Designing an antibody against Cas2

The target is the CRISPR-associated endoribonuclease Cas2 from Ectothiorhodospiraceae.

Target sequence: MQTFIIGYDISGNRARRRAMKALEAYGTRVQRSVFEIHVRGEAQLRDLLARLREELAEEEGADLRAWRLTEEGRRQSATLSGEPLSPLPAVIIL

Starting antibody Fv, numbered sequentially along each chain: VH: EVQLQQSGAELVRPGSSVKISCKGSGYNFTSLNMNWVKQRPGQGLEWIGQIMILFDIVNYNGKFKGKATLTADKSSSTAYMQLSSLTSEDSAVYFCASSRDFLSEALDFWGQGTSVTVSS VL: DIVLTQSPASLTVSLGQRATISCRASESVQSRTRIYMHWYQQKPGQPPKLLIYRASRLESGIPARFSGSGSRTDFTLTINPVEADDVATYYCQQTRQLPYTFGGGTKLEIK

Folding the sequences together gives this model.
């Protein structure tokens, strides 16, 4: 399992929404233009990158940055409120 | 100014290995993919593969799997290509190249080329 | 793999004339409106030099007598007028799909 923080600057509303939808397959938006994503391995990361390349195909000057977050780095990370940097697992038992 | 500086010419024997370096300067080395291209004397261009340095992903042309190994050292801003089990078919000029635009991946920047000659 | 077929393999033109080089892809190199076809010039003893990216966009510092056109599978590089400095081999390249591939090249010569 690999964790990345993805930040983006995308001007076109349609391209931005499509990029966000691609990122939502692997993680959660944690700030306005920031996702935390988790990929099981190289194959998922390749698929995500290929999809992002396609969804940004019409955008001039789109910027997307990625930071790889190690398990130790993630454990040592914090929010201003004291909540975990990433949300709890998405599975909720009702 | 972006510059890609490759290591010097290599004269090697069949069956051996060689490692070619490509040092990038004038940009954020980790942010751009590094591509490698082969050109035999008097022949066309072949894409060997790329290393996506930020993601630690290597994409190989299947023709070069097992022949080429792509690595990078972020601390020295240097990409490497190792060629193994050398034969006369590996005698060529090898280029490193990068694109400023990961969306198009058109190769804007090229190293000067490294000549590899495999002879007995 | 996407095969790029260039024609002609070699071309001889007079100074001041038009040169036209074709590149045909075995499958589309276009996604939505973005075209992943690029053109390079290579002179002997030098690395390739990017001329045209995304089929029709002129790279910075390249003379306007170079132009590119086409879509999907059929692409053209045009040099008009041809000058002595244009003696080189020209390659098309696709970056739509891994592995990236080059055309076989077109050698331009002046009469």
């Amino acid at each position: 399992m690999q964790t990345f923080i993805i930040g983006y600057d995308i001007s076109g509303n349609r391209a931005r929404r499509r990029a966000m939808k691609a990122l939502e397959a692997y993680g959660t938006r944690v700030q306005r233009s920031v996702f935390e994503i988790h990929v099981r391995g190289e194959a998922q990361l390749r698929d995500l990158l290929a999809r992002l390349r396609e969804e940004l195909a019409e955008e001039e000057g789109a910027d997307l940055r990625a930071w790889r977050l190690t398990e130790e780095g993630r454990r040592q990370s914090a929010t201003l409120s004291g909540e975990p940097l990433s949300p709890l697992p998405a599975v909720i038992i009702l | 100014e972006v510059q890609l500086q490759q290591s010097g010419a290599e004269l090697v024997r069949p069956g051996s290995s060689v490692k070619i370096s490509c040092k990038g300067s004038g940009y954020n080395f980790t942010s751009l993919n590094m591509n490698w291209v082969k050109q035999r004397p008097g022949q066309g261009l072949e894409w060997i593969g790329q290393i996506m340095i930020l993601f630690d992903i290597v994409n190989y042309n299947g023709k070069f799997k097992g022949k080429a190994t792509l690595t990078a050292d972020k601390s020295s801003s240097t990409a490497y290509m190792q060629l193994s089990s050398l034969t006369s078919e590996d005698s060529a000029v090898y280029f490193c190249a990068s694109s400023r635009d990961f969306l198009s991946e058109a190769l804007d920047f090229w190293g000067q080329g490294t000549s590899v000659t495999v002879s007995s | 793999d996407i095969v790029l077929t260039q024609s002609p393999a070699s071309l001889t033109v007079s100074l001041g004339q038009r040169a036209t080089i074709s590149c045909r892809a075995s499958e589309s190199v276009q996604s939505r409106t973005r075209i992943y076809m690029h053109w390079y010039q290579q002179k002997p003893g030098q690395p390739p030099k990017l001329l045209i990216y995304r089929a029709s966009r002129l790279e910075s510092g390249i003379p306007a007598r170079f132009s590119g056109s086409g879509s999907r599978t059929d692409f053209t590089l045009t040099i008009n007028p041809v000058e002595a400095d244009d003696v080189a081999t020209y390659y098309c390249q696709q970056t739509r799909q891994l592995p990236y591939t080059f055309g076989g090249g077109t050698k331009l010569e002046i009469k």

All structures and binding effects here are computed estimates, and none has been tested by experiment.

With the starting design as the reference, what happens on mutating heavy-chain leucine 54 to phenylalanine, in CDR-H2?

Prediction: The mutant outperforms in silico and becomes the reference. Leucine rests against target Ala66, while phenylalanine also reaches target Phe4 and gains a backbone hydrogen bond with Arg68. The larger ring probably covers these strand residues more fully, although neighboring heavy-chain Phe55 loses touch with Ala66.

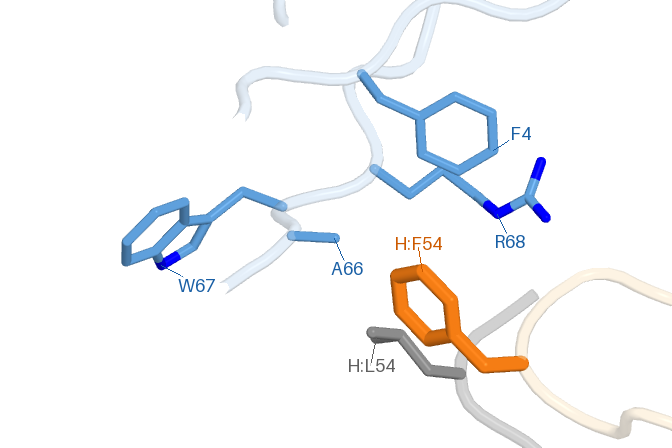
Heavy-chain leucine 54 to phenylalanine, with the old side chain in gray, the new in orange, and target Phe4, Ala66, Trp67 and Arg68 in blue. The close-ups each come from a single predicted structure, whose polar contacts are dashed; only those that persist from model to model count as bonds in the text.

What comes of pairing heavy-chain phenylalanine 55 to methionine with heavy-chain serine 104 to arginine?

Prediction: Predicted binding is greatly reduced, and no reliable complex emerges. In the reference, Phe55 nestles against target Phe4, Leu45 and Leu49, and Ser104 in CDR-H3 has a backbone hydrogen bond with target Arg53. Losing the ring or crowding Arg53 with another positive charge could each be responsible.

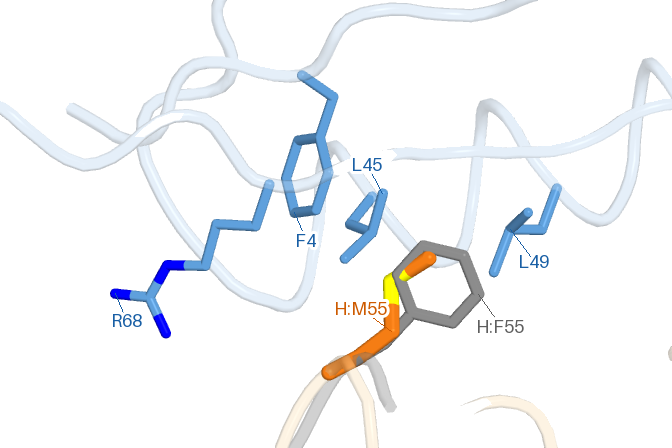
Heavy-chain phenylalanine 55 to methionine, near target Phe4, Leu45, Leu49 and Arg68.

How does the complex respond to light-chain tyrosine 100 to arginine, in CDR-L3?

Prediction: The mutation is predicted to be neutral and is not kept. Tyrosine only grazes target Arg53. Arginine puts a like charge beside it, but heavy-chain Glu105 gains a salt bridge with Arg53, which may offset the repulsion.

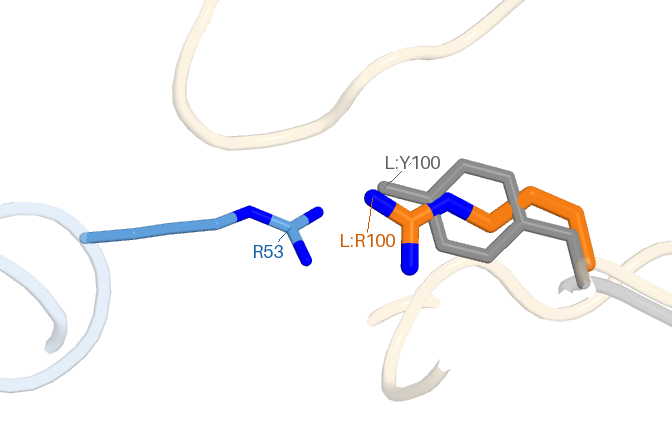
Light-chain tyrosine 100 to arginine, beside target Arg53.

What about heavy-chain phenylalanine 55 to histidine together with heavy-chain glutamate 105 to alanine?

Prediction: The pair is predicted to destabilize the complex severely, leaving its arrangement uncertain. Histidine offers a smaller, more polar ring to the hydrophobic patch of target Phe4, Leu45 and Leu49. Glu105 only brushes target Arg53, so position 55 is the likelier cause, though this mutant cannot separate them.

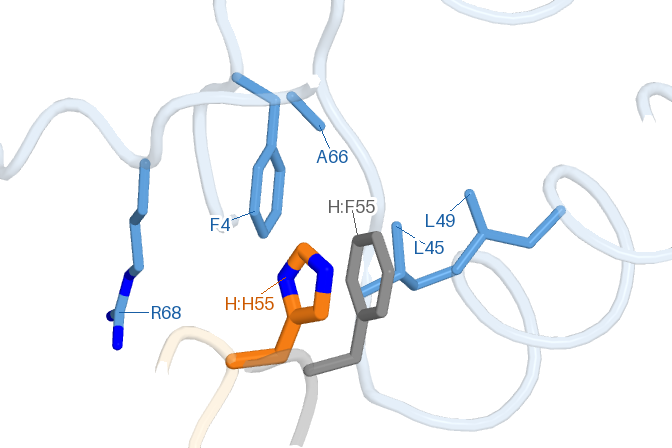
Heavy-chain phenylalanine 55 to histidine, near target Phe4, Leu45, Leu49, Ala66 and Arg68.

What does heavy-chain phenylalanine 55 to leucine do on its own?

Prediction: It is expected to reduce affinity sharply. Leucine still touches target Phe4, Leu45 and Leu49, and light-chain Thr33 gains contact with target Glu58, so the contacts alone do not explain the drop. Hydrophobicity seems insufficient here, and the patch may need the size and flat shape of phenylalanine.

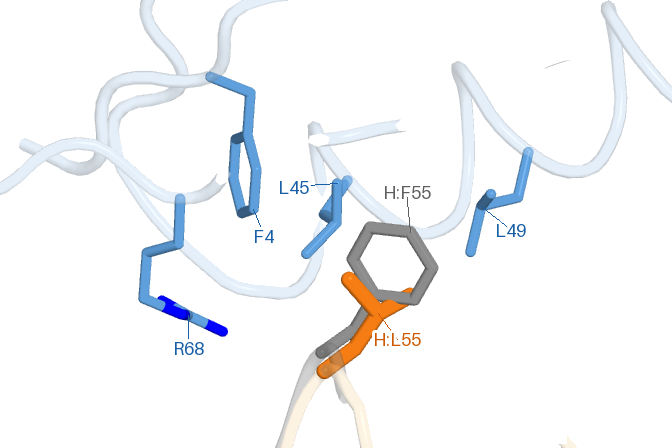
Heavy-chain phenylalanine 55 to leucine, near target Phe4, Leu45, Leu49 and Arg68.

How does heavy-chain phenylalanine 55 to methionine fare alongside light-chain arginine 32 to tryptophan?

Prediction: This mutant underperforms badly in silico and cannot be placed on the target with confidence. In the reference, Arg32 of CDR-L1 forms salt bridges with target Glu54, Glu55 and Glu58, despite lying near positive target Arg18. Tryptophan cannot pair with those acids, but the loss of heavy-chain Phe55 might account for the result by itself.

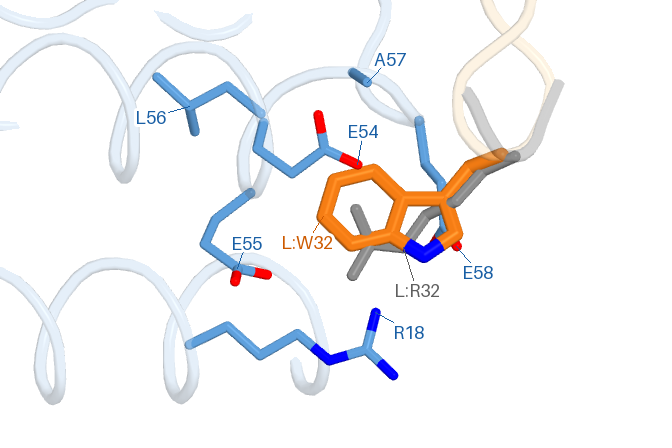
Light-chain arginine 32 to tryptophan, laid onto the reference pose, near target Arg18, Glu54, Glu55 and Glu58.

What follows from heavy-chain phenylalanine 55 to serine plus heavy-chain valine 58 to serine?

Prediction: The combination is predicted to be strongly deleterious, with no dependable binding geometry. Val58 hydrogen-bonds to target Arg46 through its backbone, which serine could in principle also do. A small polar residue at 55 would leave the hydrophobic patch poorly covered, making that mutation the more plausible cause.

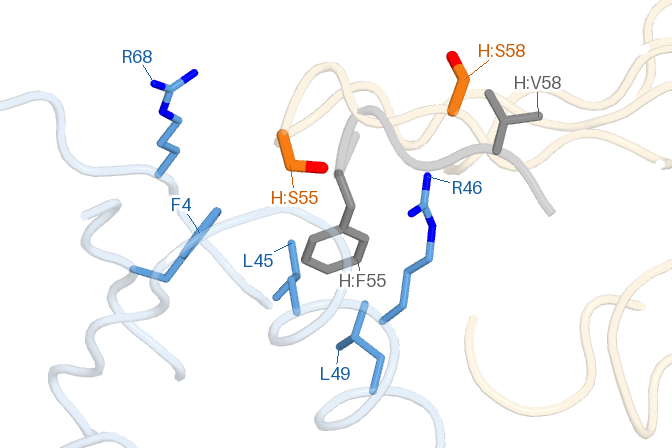
Heavy-chain phenylalanine 55 to serine and valine 58 to serine, near target Phe4, Leu45, Arg46 and Leu49.

What is the effect of heavy-chain isoleucine 57 to phenylalanine with heavy-chain leucine 103 to phenylalanine?

Prediction: Predicted binding is reduced. Ile57 lies against target Leu45 and Arg46, and the ring extends this to Glu42 and Leu49. Phe103 keeps leucine's contacts with target Arg53 and Leu56. The contacts give no clear reason for the decline, though either ring may be too bulky for this helical surface.

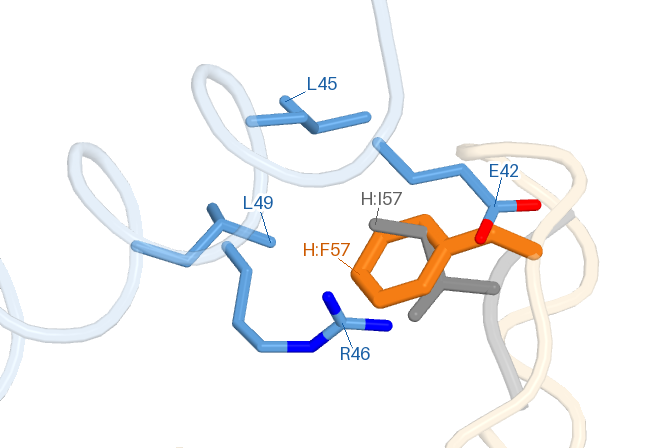
Heavy-chain isoleucine 57 to phenylalanine, beside target Glu42, Leu45, Arg46 and Leu49.

Where do heavy-chain leucine 32 to lysine and heavy-chain isoleucine 57 to leucine lead?

Prediction: Together they are expected to enhance affinity, and both enter the reference. Position 32, in CDR-H1, has no lasting target contact before or after. Leu57 retains target Leu45 and Arg46 and adds Glu42, while heavy-chain Phe102 gains a backbone hydrogen bond with target Arg53. Leucine's branching may suit the helix better, but an indirect contribution from lysine is also possible.

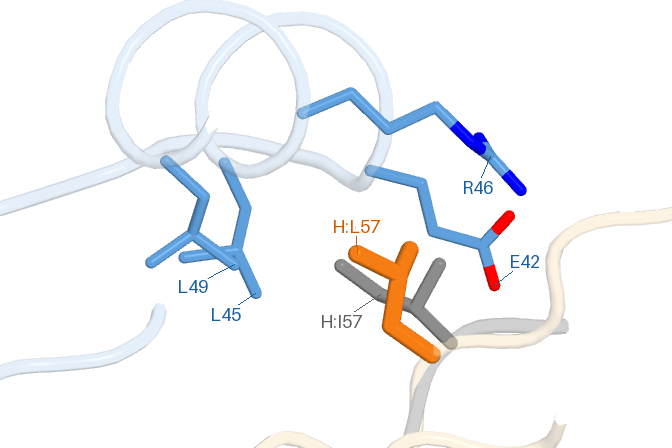
Heavy-chain isoleucine 57 to leucine, beside target Glu42, Leu45, Arg46 and Leu49.

What happens with heavy-chain leucine 57 to glutamate?

Prediction: Expected affinity falls steeply, and the modeled complex becomes unreliable. Leucine sits against target Glu42, Leu45 and Arg46. Glutamate might pair with Arg46, but it would also bring negative charge near Glu42 and a polar group against Leu45, which probably costs more.

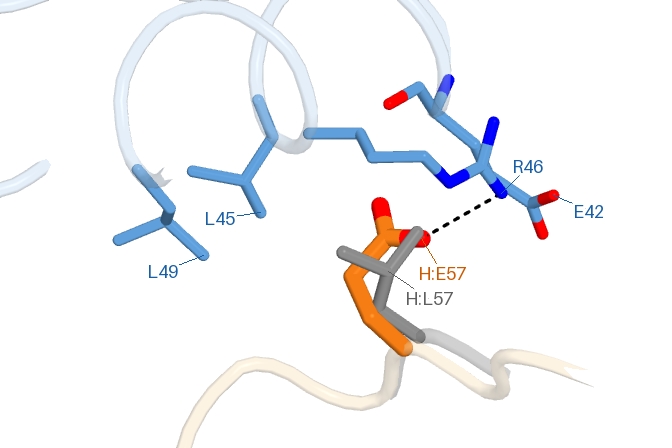
Heavy-chain leucine 57 to glutamate, beside target Glu42, Leu45, Arg46 and Leu49.

How do heavy-chain leucine 57 to threonine and light-chain arginine 54 to serine compare with the reference?

Prediction: The mutant underperforms in silico. The shorter threonine no longer reaches target Leu45, and heavy-chain Val58 and Asn59 lose their hydrogen bonds with target Arg46, although Val58 finds one with Glu42. In CDR-L2, serine gives up the salt bridge to target Glu60. Either mutation could contribute.

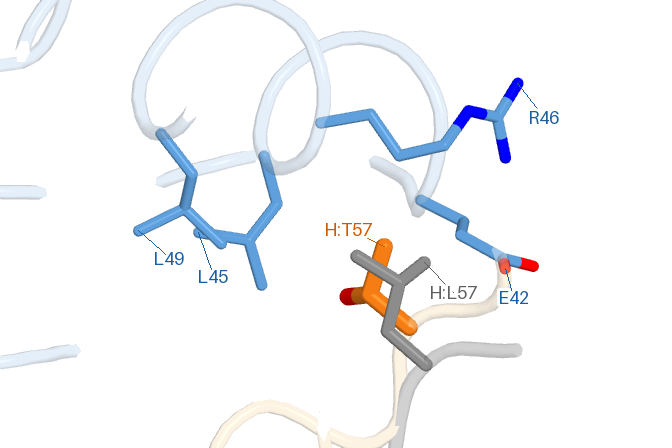
Heavy-chain leucine 57 to threonine, beside target Glu42, Leu45, Arg46 and Leu49.

What does light-chain tyrosine 36 to arginine bring?

Prediction: Predicted binding is essentially unchanged, so tyrosine stays. Both side chains lean on target Arg53. Arginine adds a hydrogen bond to that residue's backbone but also sets like charges side by side, and the effects may cancel.

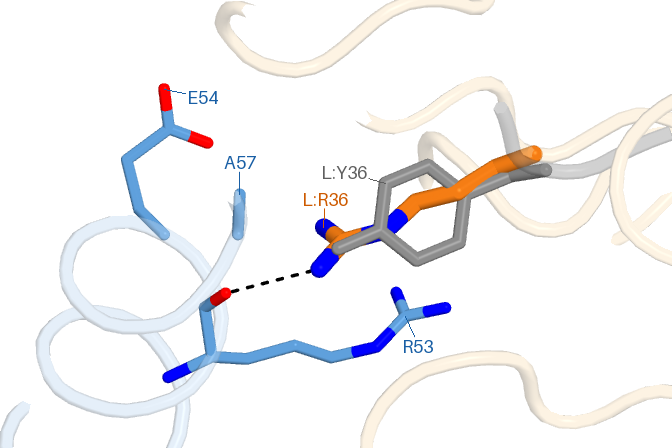
Light-chain tyrosine 36 to arginine, near target Arg53, Glu54 and Ala57.

What results from heavy-chain phenylalanine 54 to arginine combined with heavy-chain valine 58 to glutamate?

Prediction: The pair is predicted to destabilize the complex. Arginine trades the ring's contacts with target Phe4, Ala66, Trp67 and Arg68 for a hydrogen bond to the backbone of target Leu64. The new glutamate keeps the backbone bond with target Arg46 but sits near negative Glu42. Lost packing and repulsion are both plausible causes.

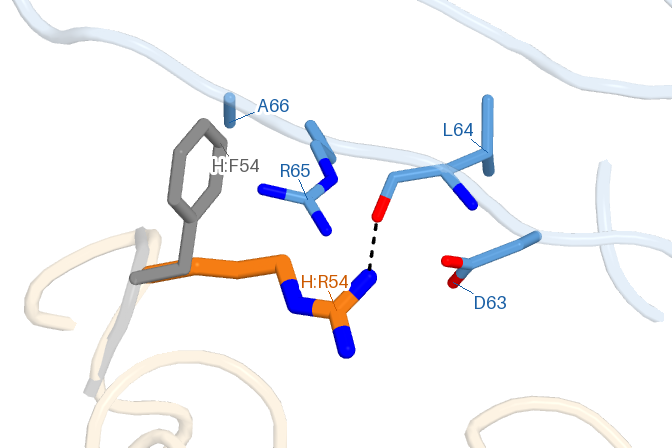
Heavy-chain phenylalanine 54 to arginine, with the old binder laid onto the new pose, near target Asp63, Leu64, Arg65 and Ala66.

What about heavy-chain arginine 100 to lysine and heavy-chain alanine 106 to isoleucine, both in CDR-H3?

Prediction: Predicted binding is greatly improved, and this mutant becomes the reference. Neither original residue holds a steady target contact, whereas both replacements press against target Glu58 as the antibody shifts position. Heavy-chain Asp101 now hydrogen-bonds to the backbone of Glu58, heavy-chain Phe102 moves from target Leu49 and Arg53 to Leu64, and heavy-chain Leu103 reaches target Leu52. The gain may come from this reseating of the whole loop, and neither mutation can be credited alone.

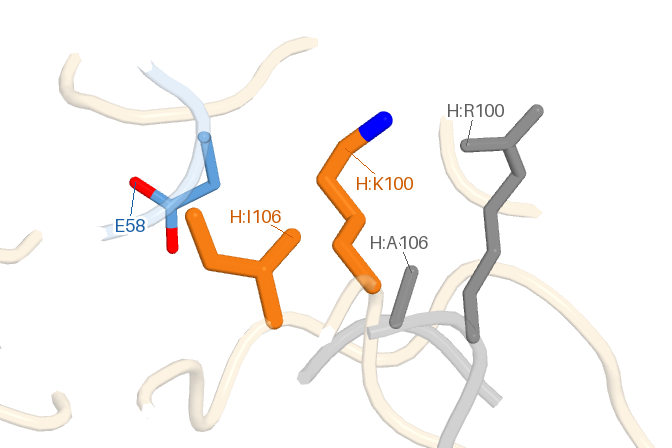
Heavy-chain arginine 100 to lysine and alanine 106 to isoleucine, beside target Glu58.

What is the outcome of light-chain serine 31 to leucine with light-chain threonine 95 to serine?

Prediction: They are expected to reduce affinity. Leucine replaces a hydrogen bond to target Glu54 with simple packing, while Ser95 gains a backbone hydrogen bond with target Arg53, which threonine hardly meets. Heavy-chain Lys100 and Asp101 also let go of target Glu58, so the cost may extend beyond the mutated sites.

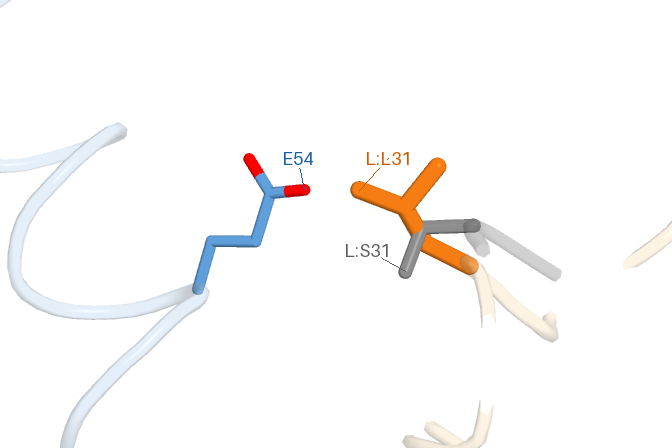
Light-chain serine 31 to leucine, beside target Glu54.

How does heavy-chain phenylalanine 102 to threonine play out?

Prediction: This mutation is predicted to be highly deleterious. The ring lies against target Leu64, whereas threonine makes no lasting contact. Heavy-chain Lys100 and Asp101 lose target Glu58, and new light-chain hydrogen bonds with target Glu58 and Arg53 apparently cannot compensate. Phe102 probably anchors CDR-H3 in its shifted position.

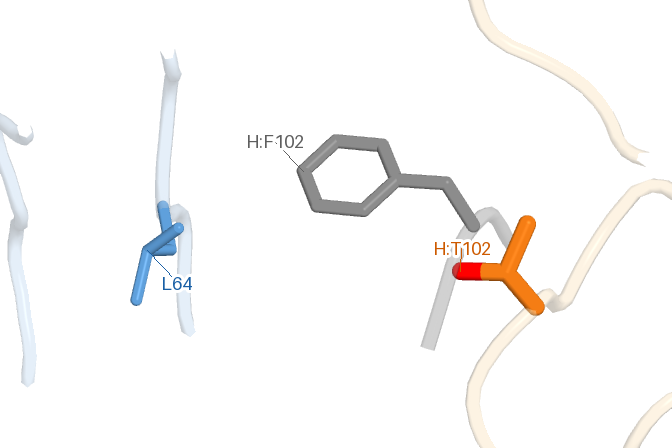
Heavy-chain phenylalanine 102 to threonine, beside target Leu64.

What does light-chain arginine 34 to aspartate do in CDR-L1?

Prediction: Predicted binding is reduced. Arginine forms salt bridges with target Glu58 and Glu59 and hydrogen-bonds to the backbone of target Arg53, Glu54 and Ala57. Aspartate loses these and faces the like charges of Glu54 and Glu58, while heavy-chain Lys100 and Asp101 again release Glu58. The reversed charge likely suits this acidic stretch poorly.

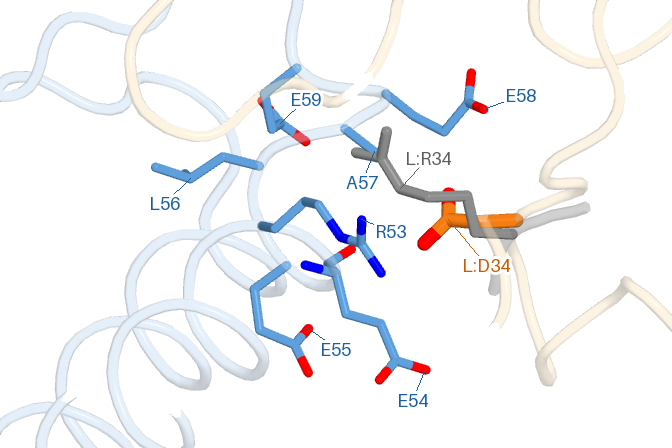
Light-chain arginine 34 to aspartate, near target Arg53, Glu54, Ala57, Glu58 and Glu59.

The best design overall carries five heavy-chain mutations: leucine 32 to lysine, leucine 54 to phenylalanine, isoleucine 57 to leucine, arginine 100 to lysine and alanine 106 to isoleucine. It far outperforms the starting design in silico, with a confidently modeled interface.

Final sequence: VH: EVQLQQSGAELVRPGSSVKISCKGSGYNFTSKNMNWVKQRPGQGLEWIGQIMIFFDLVNYNGKFKGKATLTADKSSSTAYMQLSSLTSEDSAVYFCASSKDFLSEILDFWGQGTSVTVSS VL: DIVLTQSPASLTVSLGQRATISCRASESVQSRTRIYMHWYQQKPGQPPKLLIYRASRLESGIPARFSGSGSRTDFTLTINPVEADDVATYYCQQTRQLPYTFGGGTKLEIK

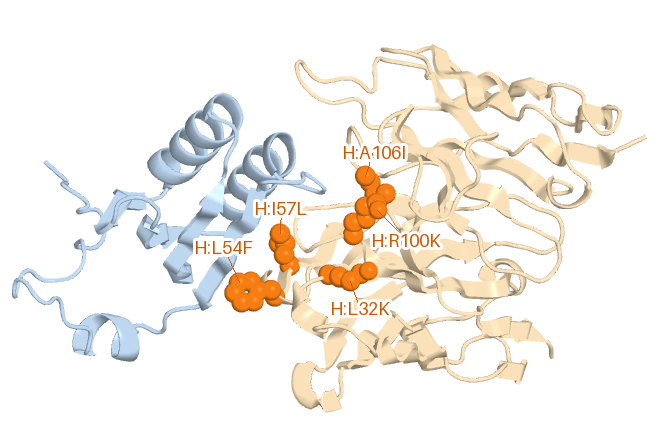
The final complex, with the target in pale blue, the antibody in pale orange and the side chains that differ from the start as orange spheres.

On this target, the predictions favor hydrophobic side chains of the right shape in CDR-H2. Heavy-chain Phe54 covers the strand residues Phe4, Ala66, Trp67 and Arg68 of the target, and heavy-chain Phe55 meets target Phe4, Leu45 and Leu49. Every mutant lacking Phe55 fares far worse, even with leucine as the only change. Heavy-chain position 57 appears to suit a medium-sized aliphatic residue such as leucine against target Leu45. Nearby, heavy-chain Asp56 pairs with target Arg68, and heavy-chain Val58 and Asn59 hydrogen-bond to target Arg46.

In CDR-H3, the predictions favor heavy-chain Phe102 against target Leu64, heavy-chain Leu103 along the target helix, and the combination of heavy-chain Lys100 and Ile106 at target Glu58. The light chain does best presenting positive charges and hydrogen-bond donors to target Glu54, Glu58 and Glu59, most clearly through its Arg34, with its Ser31, Arg54 and Arg57 also in contact.

The predictions argue against acidic residues at heavy-chain 57 or light-chain 34, and against giving up the rings at heavy-chain 54, 55 or 102. Extra arginines beside target Arg53, at light-chain 36 or 100, bring no predicted gain.